Sequence changes in an antibody Fv designed against toxin HicA

The target is toxin HicA from Chloroflexota.

Target sequence: MTGLPPLKVREVVKGLQTLGFEKIRQKGGHAIFHHQDCRRALIPIHPAKTVSPYLLSDILKHLEIEENEFLRAAGRR

Starting Fv, numbered sequentially along its heavy (HC) and light (LC) chains: VH: QVQLQESGAGLVKPSETLSLTCGVAGGSISGYFWSWIRQPPGKGLEWIGEISSSGGANYNPSLKSRVTISVDTSKSQFSLKLSSVTAADTAVYYCARMGSFDSDTEGFDYWGQGTLVTVSS VL: DIQMTQSPSILSASVGDRVTITCRASQSIKFALAWYQQKPGKAPTLVIYDADDLASGVPSRFSGTESGTEFTLTISSLQPDDFATYYCQQDRLNPYTFGQGTKLEIK

The two are predicted to dock like this:
């Protein structure tokens, strides 16, 4: 179970960028973000959409990012 | 025009370390992610890992305990070391470039010609 | 890991045929799919990137499609130069993975 709230896409992008990820590709309402340590994530980027807590939890688990760390980077804590 | 060229020993004894270098000519090593990919004779392709010009690397989990990829930006080179090799590591080894957000093309758009490394006693 | 399953493994066809090779991902990869052509003794070459974008210098008879987790490579009128082995590859998630290949050979 995750303690994540739903976040808006722009909040997820802000969190990723604060943690050093850059958008490297974008197509069809999705974008790939890539870190110089070679971690990589594909994120929905439809304007004004939210990213569900379940999806975000899966992304953060894959990236090995602690949930509270991400919330701070996204400006929600 | 970017050109990639693999070099290194083509014969490695079991249990020793496979070591290859990829030279990058005709373009910048910075701004891109660089990969090693291998293909056993008559078989498919396996991604080994990638490295950025800053030296951060990510490896295929199946090989992670035995693989190191390094970059030397001053020489425009990146390298592969694969330790404790067995006959299963016999393959053609390719180096390849993955596009960045400054690229018109994504995917592995430039490949070296490949070099066969045989693991044999 | 995301598994990429190609079909068929071998495809026999004649010059002028329309051929389709299929690749299915074990989970969603959205647009992060590329197709490569490989001739014997040569490195792979990029044909399609981002599911349906044609790589530079690739003839327009090549095209790609995406529907869910299923991707296709189509050659609309097969030419002698097109007989090769084709691989799909996803780059959404580490490790990047390839399909097992489809050998397209002359009938």
């Amino acid at each position: 179970m995750t303690g994540l709230p739903p976040l808006k896409v722009r909040e997820v992008v802000k969190g990723l960028q604060t943690l050093g990820f850059e958008k490297i590709r974008q197509k069809g309402g999705h974008a790939i973000f890539h870190h110089q340590d070679c971690r990589r994530a594909l994120i929905p980027i439809h304007p004004a959409k939210t990213v569900s807590p379940y999806l975000l939890s899966d992304i953060l688990k894959h990236l090995e990012i602690e949930e509270n760390e991400f919330l701070r980077a996204a400006g929600r804590r | 025009q970017v050109q990639l060229q693999e070099s290194g020993a083509g014969l490695v004894k079991p249990s020793e370390t496979l070591s290859l270098t990829c030279g990058v000519a005709g373009g910048s090593i910075s701004g891109y992610f660089w990969s090693w990919i291998r293909q056993p004779p008559g078989k498919g392709l396996e991604w080994i890992g990638e490295i950025s010009s800053s030296g951060g690397a990510n490896y295929n989990p199946s090989l992670k305990s035995r693989v190191t990829i390094s970059v030397d930006t001053s020489k425009s080179q990146f390298s592969l070391k694969l330790s404790s090799v067995t006959a299963a590591d016999t393959a053609v080894y390719y180096c390849a470039r993955m596009g960045s957000f400054d690229s018109d093309t994504e995917g592995f758009d430039y490949w070296g010609q490949g070099t066969l490394v045989t693991v044999s006693s | 890991d995301i598994q990429m399953t190609q079909s068929p493994s071998i495809l026999s066809a004649s010059v002028g045929d329309r051929v389709t090779i299929t690749c299915r991902a074990s989970q969603s990869i959205k647009f992060a799919l590329a197709w490569y052509q490989q001739k014997p003794g040569k490195a792979p070459t990029l044909v399609i990137y981002d599911a349906d974008d044609l790589a530079s210098g690739v003839p327009s008879r090549f095209s790609g499609t995406e529907s869910g987790t299923e991707f296709t490579l189509t050659i609309s009128s097969l030419q002698p130069d097109d007989f090769a082995t084709y691989y799909c590859q996803q780059d959404r998630l580490n490790p990047y993975t390839f399909g097992q290949g489809t050998k397209l050979e002359i009938k």

Every structure and every effect of a mutation described here is inferred from computational prediction rather than measured.

We begin with HC Phe33Ser. The phenylalanine rests against target His34 and Cys38; from here on, residues without an HC or LC label are the target's. The prediction says this mutation weakens the interface, so we keep the parent sequence. The mutant cannot be placed reliably, but serine is probably too small to cover that patch.

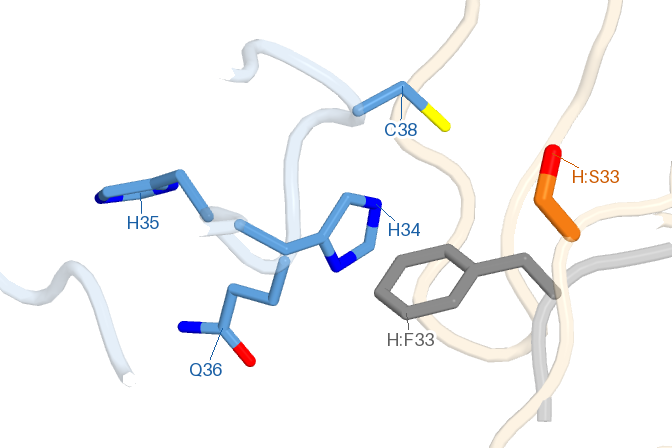
HC Phe33Ser beside target His34, His35, Gln36 and Cys38, with the old side chain gray, the new one orange and the target's residues blue. In every panel, a dashed line is a polar contact in that particular model; only those that persist from model to model count as bonds in the text.

LC Asp53Asn alters a CDR-L2 aspartate that forms a salt bridge with Lys27. This mutant is predicted to perform on par with the parent sequence, which stays. Asparagine still hydrogen bonds to Lys27, and nearby LC Asp52 may supply enough charge.

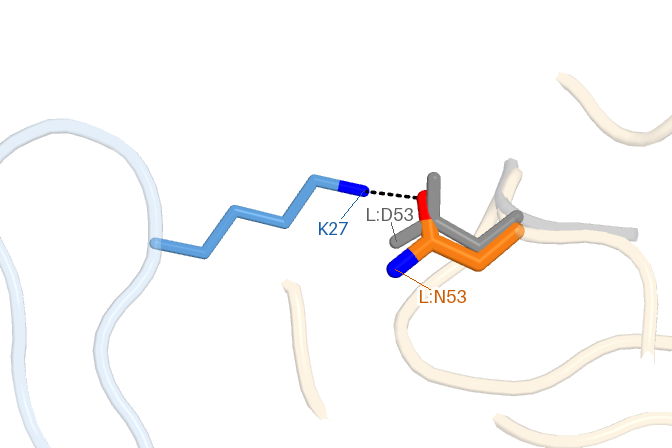
LC Asp53Asn beside target Lys27.

Now we combine LC Lys30Gln, Phe31Ile and Asp53Glu. The lysine touches His30 and Leu42, the phenylalanine lies across Arg25, Gln26, Lys27, His30 and Ile32, and the aspartate pairs with Lys27. Predicted affinity is sharply down, and we set the mutant aside. No dependable structure emerges; losing the broad ring is a plausible cause, though this mutant cannot separate the three.

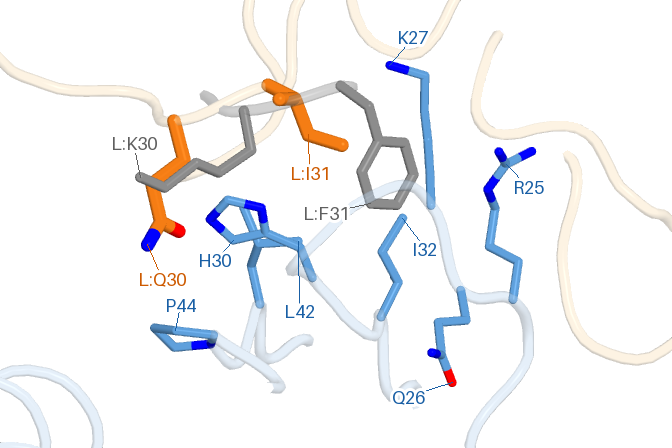
LC Phe31Ile and Lys30Gln near target Arg25, Lys27, His30, Ile32 and Leu42.

HC Glu106Phe, in CDR-H3, replaces a glutamate that lies against Arg25 and forms a salt bridge with it. With this mutation, predicted affinity climbs, and we have a new parent sequence. Phenylalanine also lies against Arg25, suggesting that a ring against the arginine is worth more here than another negative charge.

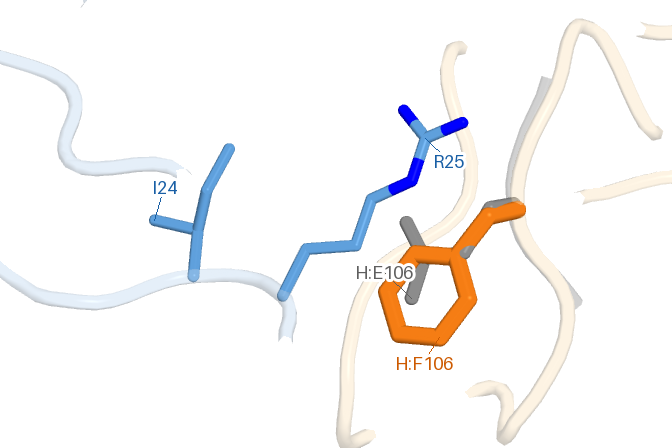
HC Glu106Phe beside target Ile24 and Arg25.

In the same loop, HC Phe101Lys replaces a ring now touching Ile24 and Arg25. What follows is a predicted enhancement of binding, and we carry it forward. The lysine reaches Glu22 to make a salt bridge, plausibly exploiting an acidic spot on a largely basic surface.

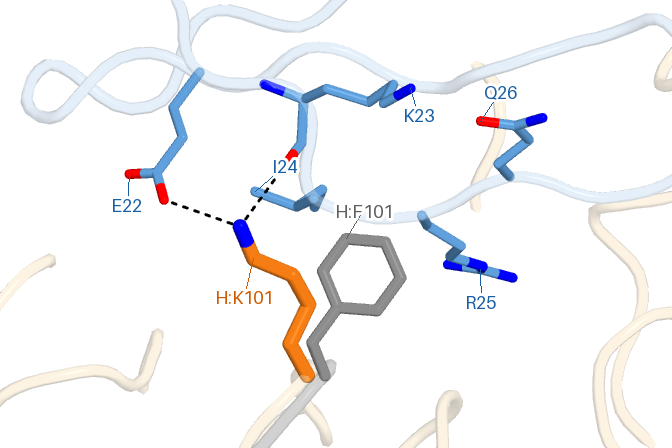
HC Phe101Lys alongside target Glu22 through Gln26.

Next come HC Glu50Met, HC Lys101Leu and LC Asp91Tyr. The glutamate touches Cys38, the lysine pairs with Glu22, and the aspartate bridges Arg25 and Arg40. The model says the combination greatly weakens the interface, so it is dropped. We have no trustworthy pose, but lost charge pairs and tyrosine's bulk could both contribute.

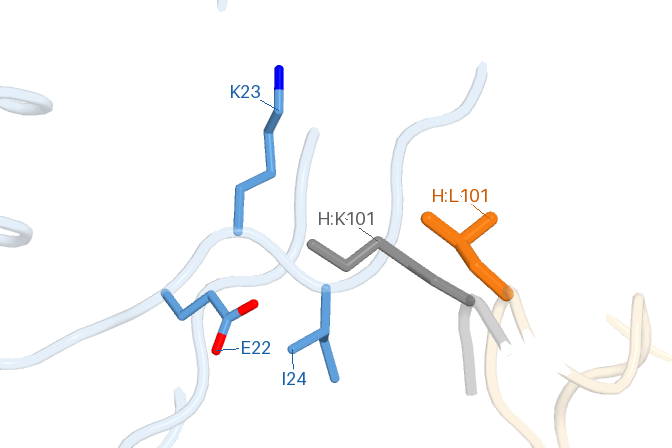
HC Lys101Leu, laid onto the earlier pose, near target Glu22, Lys23 and Ile24.

LC Leu93Gly removes a CDR-L3 side chain that leans on His62, in a target helix. The mutant is expected to perform about as well as the parent sequence, which we retain. Glycine only grazes Arg40; elsewhere LC Phe31 gains Leu42, and HC Lys101 loses its salt bridge. The leucine appears dispensable.

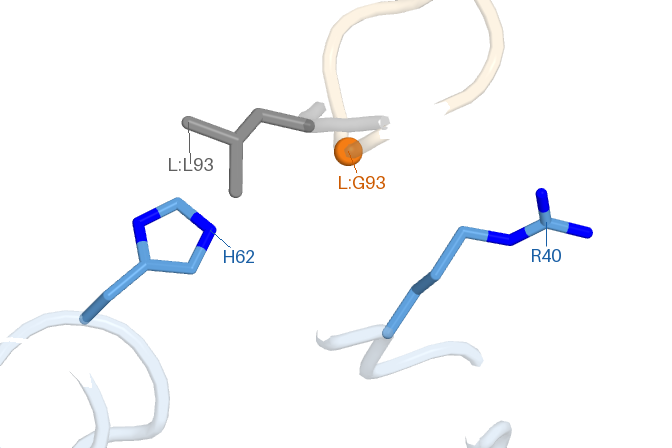
LC Leu93Gly near target Arg40 and His62.

Consider HC Ser53Tyr, HC Phe106His and LC Tyr96Phe together. The serine skims Gln36, the phenylalanine covers Arg25, and the tyrosine contacts and hydrogen bonds to Arg40. Predicted affinity is flat, and nothing is adopted. Each new ring rests against its predecessor's partner, but the Arg40 hydrogen bond disappears. Either that bond matters little, or gains and losses cancel.

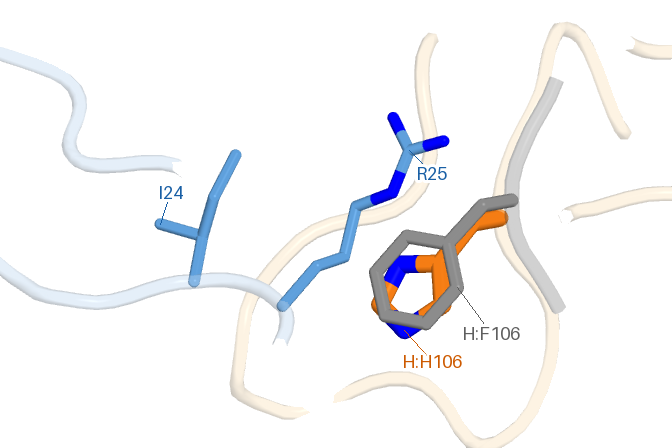
HC Phe106His beside target Ile24 and Arg25.

Another mutant joins HC Phe33Glu with LC Phe31Leu and Ala32Val. The HC ring covers His34, His35 and Cys38, the LC ring covers Arg25, Lys27, His30 and Ile32, and the alanine brushes Arg25 and Ile32. Here modelled affinity falls steeply, and the parent sequence stands. Glutamate hydrogen bonds to His34 and valine meets Ile32, but leucine keeps only Lys27, and HC Ser52 and Ser54 lose hydrogen bonds to Gln36. Removing both rings probably loosens the whole fit.

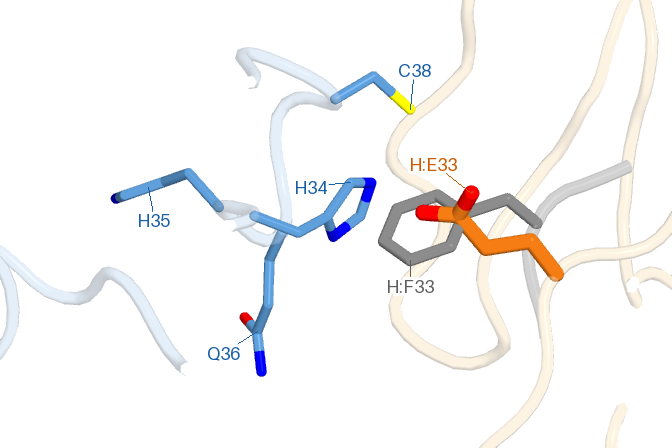
HC Phe33Glu near target His34, His35, Gln36 and Cys38.

LC Lys30Gly takes away the CDR-L1 side chain lying against His30 and Leu42. The predicted consequence is impaired binding, so the lysine stays. Glycine scarcely reaches Leu42, and new contacts from LC Phe31 to Leu42 and LC Leu93 to Ala41 apparently fail to compensate in this sequence.

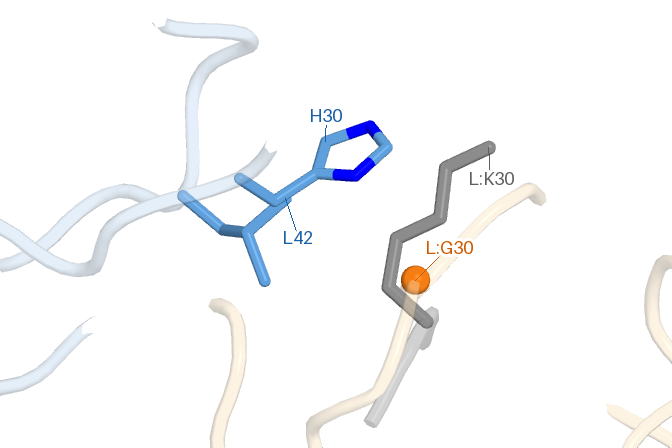
LC Lys30Gly near target His30 and Leu42.

Now take LC Phe31Ile alone, replacing the ring over Arg25, Lys27, His30 and Ile32. The prediction says it severely weakens the interface, and we discard it. The pose is uncertain, but hydrophobicity alone seems insufficient: a branched side chain probably cannot span these strands as a flat ring does.

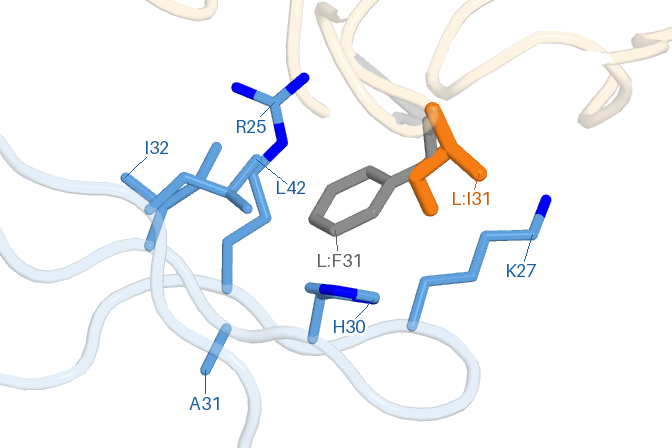
LC Phe31Ile, laid onto the earlier pose, near target Arg25, Lys27, His30 and Ile32.

LC Leu93Val shortens the side chain touching His62. This mutant is computed to perform level with the parent sequence and is not kept. Valine still reaches His62, so the extra length seems unnecessary.

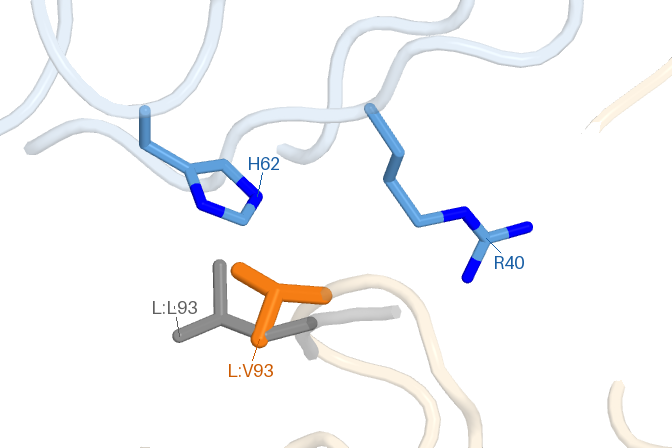
LC Leu93Val near target Arg40 and His62.

Next door, LC Arg92Ala trims an arginine that rests on Leu42. Predicted affinity is up, and this becomes the parent sequence. Alanine makes only glancing contact with Arg40, Ala41 and Leu42, while LC Phe31 now reaches Leu42. Removing bulk and positive charge may let this basic surface settle closer.

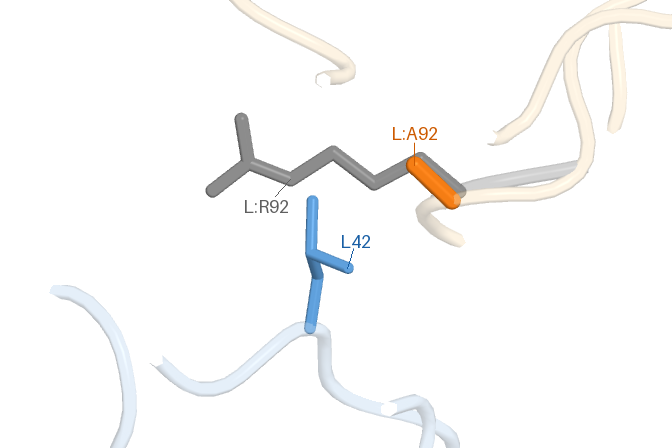
LC Arg92Ala beside target Leu42.

HC Ser52His changes a CDR-H2 serine that hydrogen bonds to both backbone and side chain of Gln36, in a target loop. With histidine there, expected affinity drops, so we keep serine. Histidine touches Gln36 but makes neither bond, which likely outweighs added packing between LC Asp91 and Arg40.

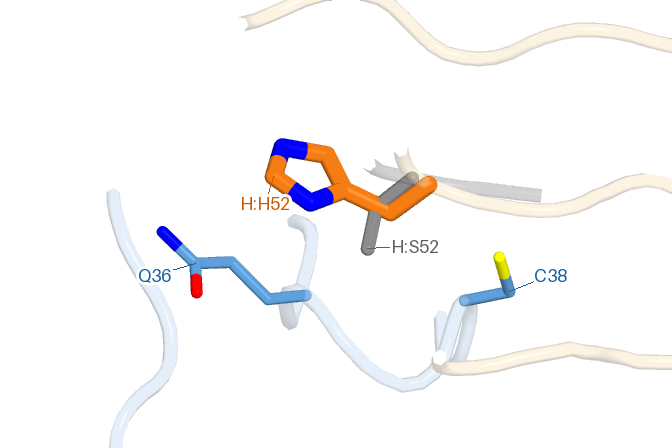
HC Ser52His near target Gln36 and Cys38.

We turn to HC Phe33Tyr, Asn58Phe and Lys101Asn. The ring touches His34, His35, Gln36 and Cys38, the asparagine bonds to the Cys38 backbone, and the lysine currently rests on Ile24. The predicted result is no net effect, leaving the parent sequence unchanged. Tyrosine adds hydrogen bonds to Gln36 and the His35 backbone, and LC Asn94 picks up the Cys38 backbone, while the other two new residues hardly make contact. These shifts may offset each other.

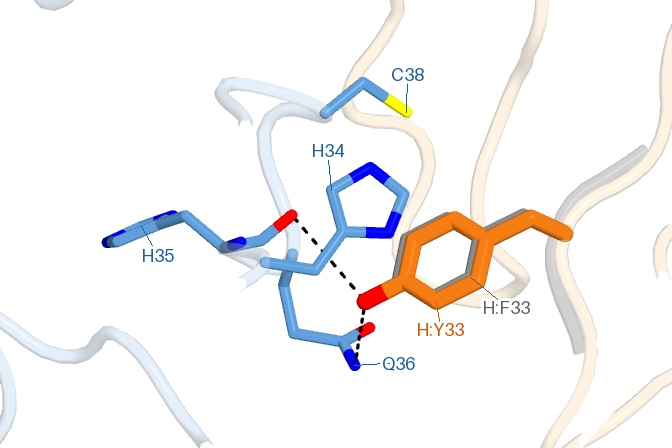
HC Phe33Tyr near target His34, His35, Gln36 and Cys38.

Then we have LC Lys30Gly, Phe31Trp and Leu93Gln. The lysine touches His30 and Leu42, the ring spans Arg25, Lys27, His30, Ile32 and Leu42, and the leucine meets His62. The model says this combination strengthens the interface, and all three enter the parent sequence. Tryptophan adds Gln26 and a hydrogen bond to the Lys27 backbone, glutamine keeps His62, and glycine makes little contact. LC Ala92 and Asn94 gain hydrogen bonds to the backbones of Leu42 and Arg40, respectively, while HC Phe33 loses Gln36. Glycine was unfavorable alone in an earlier sequence, so its cost may depend on its neighbors or be outweighed here.

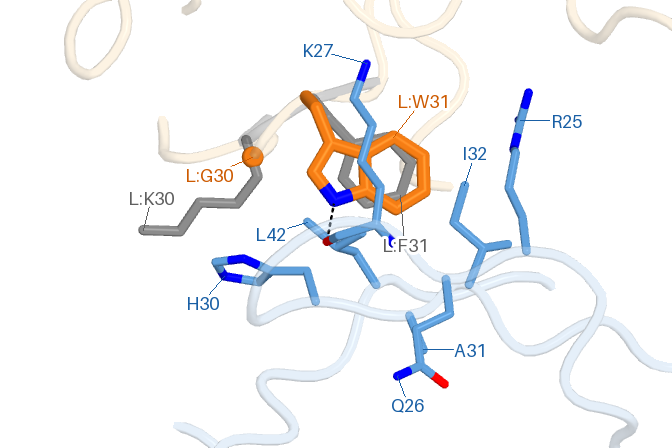
LC Phe31Trp and Lys30Gly near target Arg25, Gln26, Lys27, His30, Ile32 and Leu42.

LC Asp91Gln replaces the aspartate that forms salt bridges with Arg25 and Arg40. The mutant is predicted to perform worse than the parent sequence and is left behind. Glutamine keeps only the hydrogen bond from its backbone to Arg40, and the new bonds from LC Ala92 and Asn94 vanish. Gains elsewhere, including a salt bridge from HC Glu50 to Arg40, apparently cannot replace a charge between the two arginines.

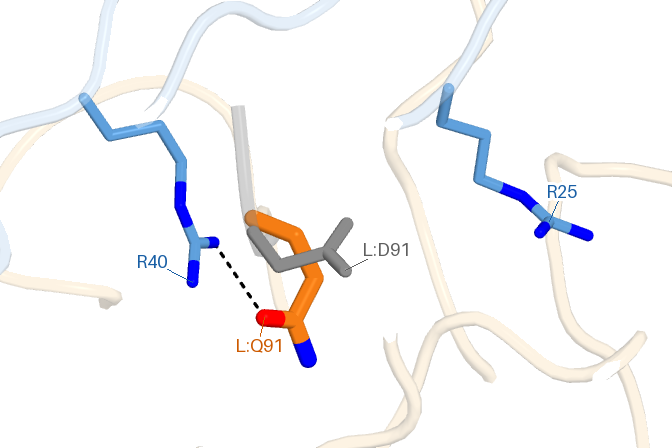
LC Asp91Gln beside target Arg25 and Arg40.

LC Trp31Phe restores the smaller ring where tryptophan covers the patch around His30 and bonds to the Lys27 backbone. Predicted affinity is essentially flat, and tryptophan stays. Phenylalanine loses that bond and Leu42 but holds the remaining patch, while HC Phe33 loses Cys38. Tryptophan alone therefore seems unlikely to explain the earlier gain.

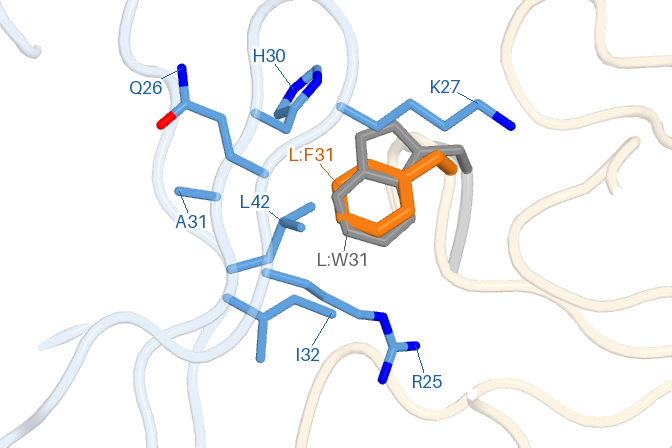
LC Trp31Phe near target Arg25, Gln26, Lys27, His30, Ile32 and Leu42.

The best design overall carries HC Phe101Lys and Glu106Phe with LC Lys30Gly, Phe31Trp, Arg92Ala and Leu93Gln. It is predicted to bind far better than the start, with a confidently modelled interface.

Final sequence: VH: QVQLQESGAGLVKPSETLSLTCGVAGGSISGYFWSWIRQPPGKGLEWIGEISSSGGANYNPSLKSRVTISVDTSKSQFSLKLSSVTAADTAVYYCARMGSKDSDTFGFDYWGQGTLVTVSS VL: DIQMTQSPSILSASVGDRVTITCRASQSIGWALAWYQQKPGKAPTLVIYDADDLASGVPSRFSGTESGTEFTLTISSLQPDDFATYYCQQDAQNPYTFGQGTKLEIK

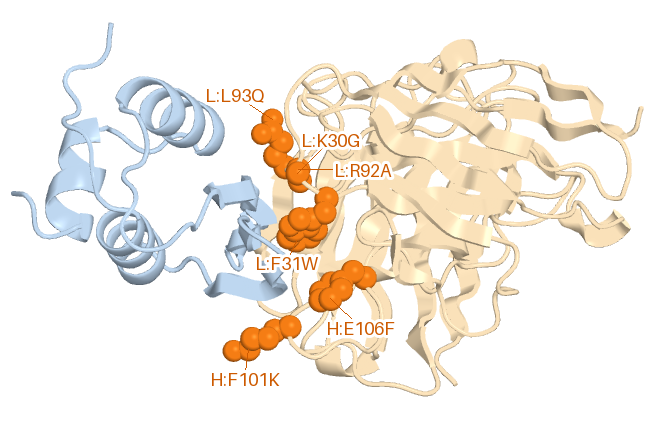
The final complex, with the target pale blue, the binder pale orange and side chains that differ from the start as orange spheres.

So what does HicA want from a binder? The predictions favor aromatic rings on its strands: phenylalanine or tryptophan at LC 31, phenylalanine at HC 33 against His34 and Cys38, and phenylalanine at HC 106 against Arg25. Tyrosine at HC 33 and histidine at HC 106 look tolerable, though only in combinations. They also favor aspartate at LC 91 between Arg25 and Arg40, and a small hydrogen-bonding serine at HC 52 for Gln36. An acidic CDR-L2 meets Lys27, though LC 53 can be neutral.

Around that core, they prefer alanine to arginine at LC 92 and lysine to phenylalanine at HC 101, although the lysine's salt bridge to Glu22 comes and goes. LC 93 is permissive. What they advise against is stripping the rings from LC 31 or HC 33, neutralizing LC 91, crowding HC 52, or cutting LC 30 back to glycine on its own.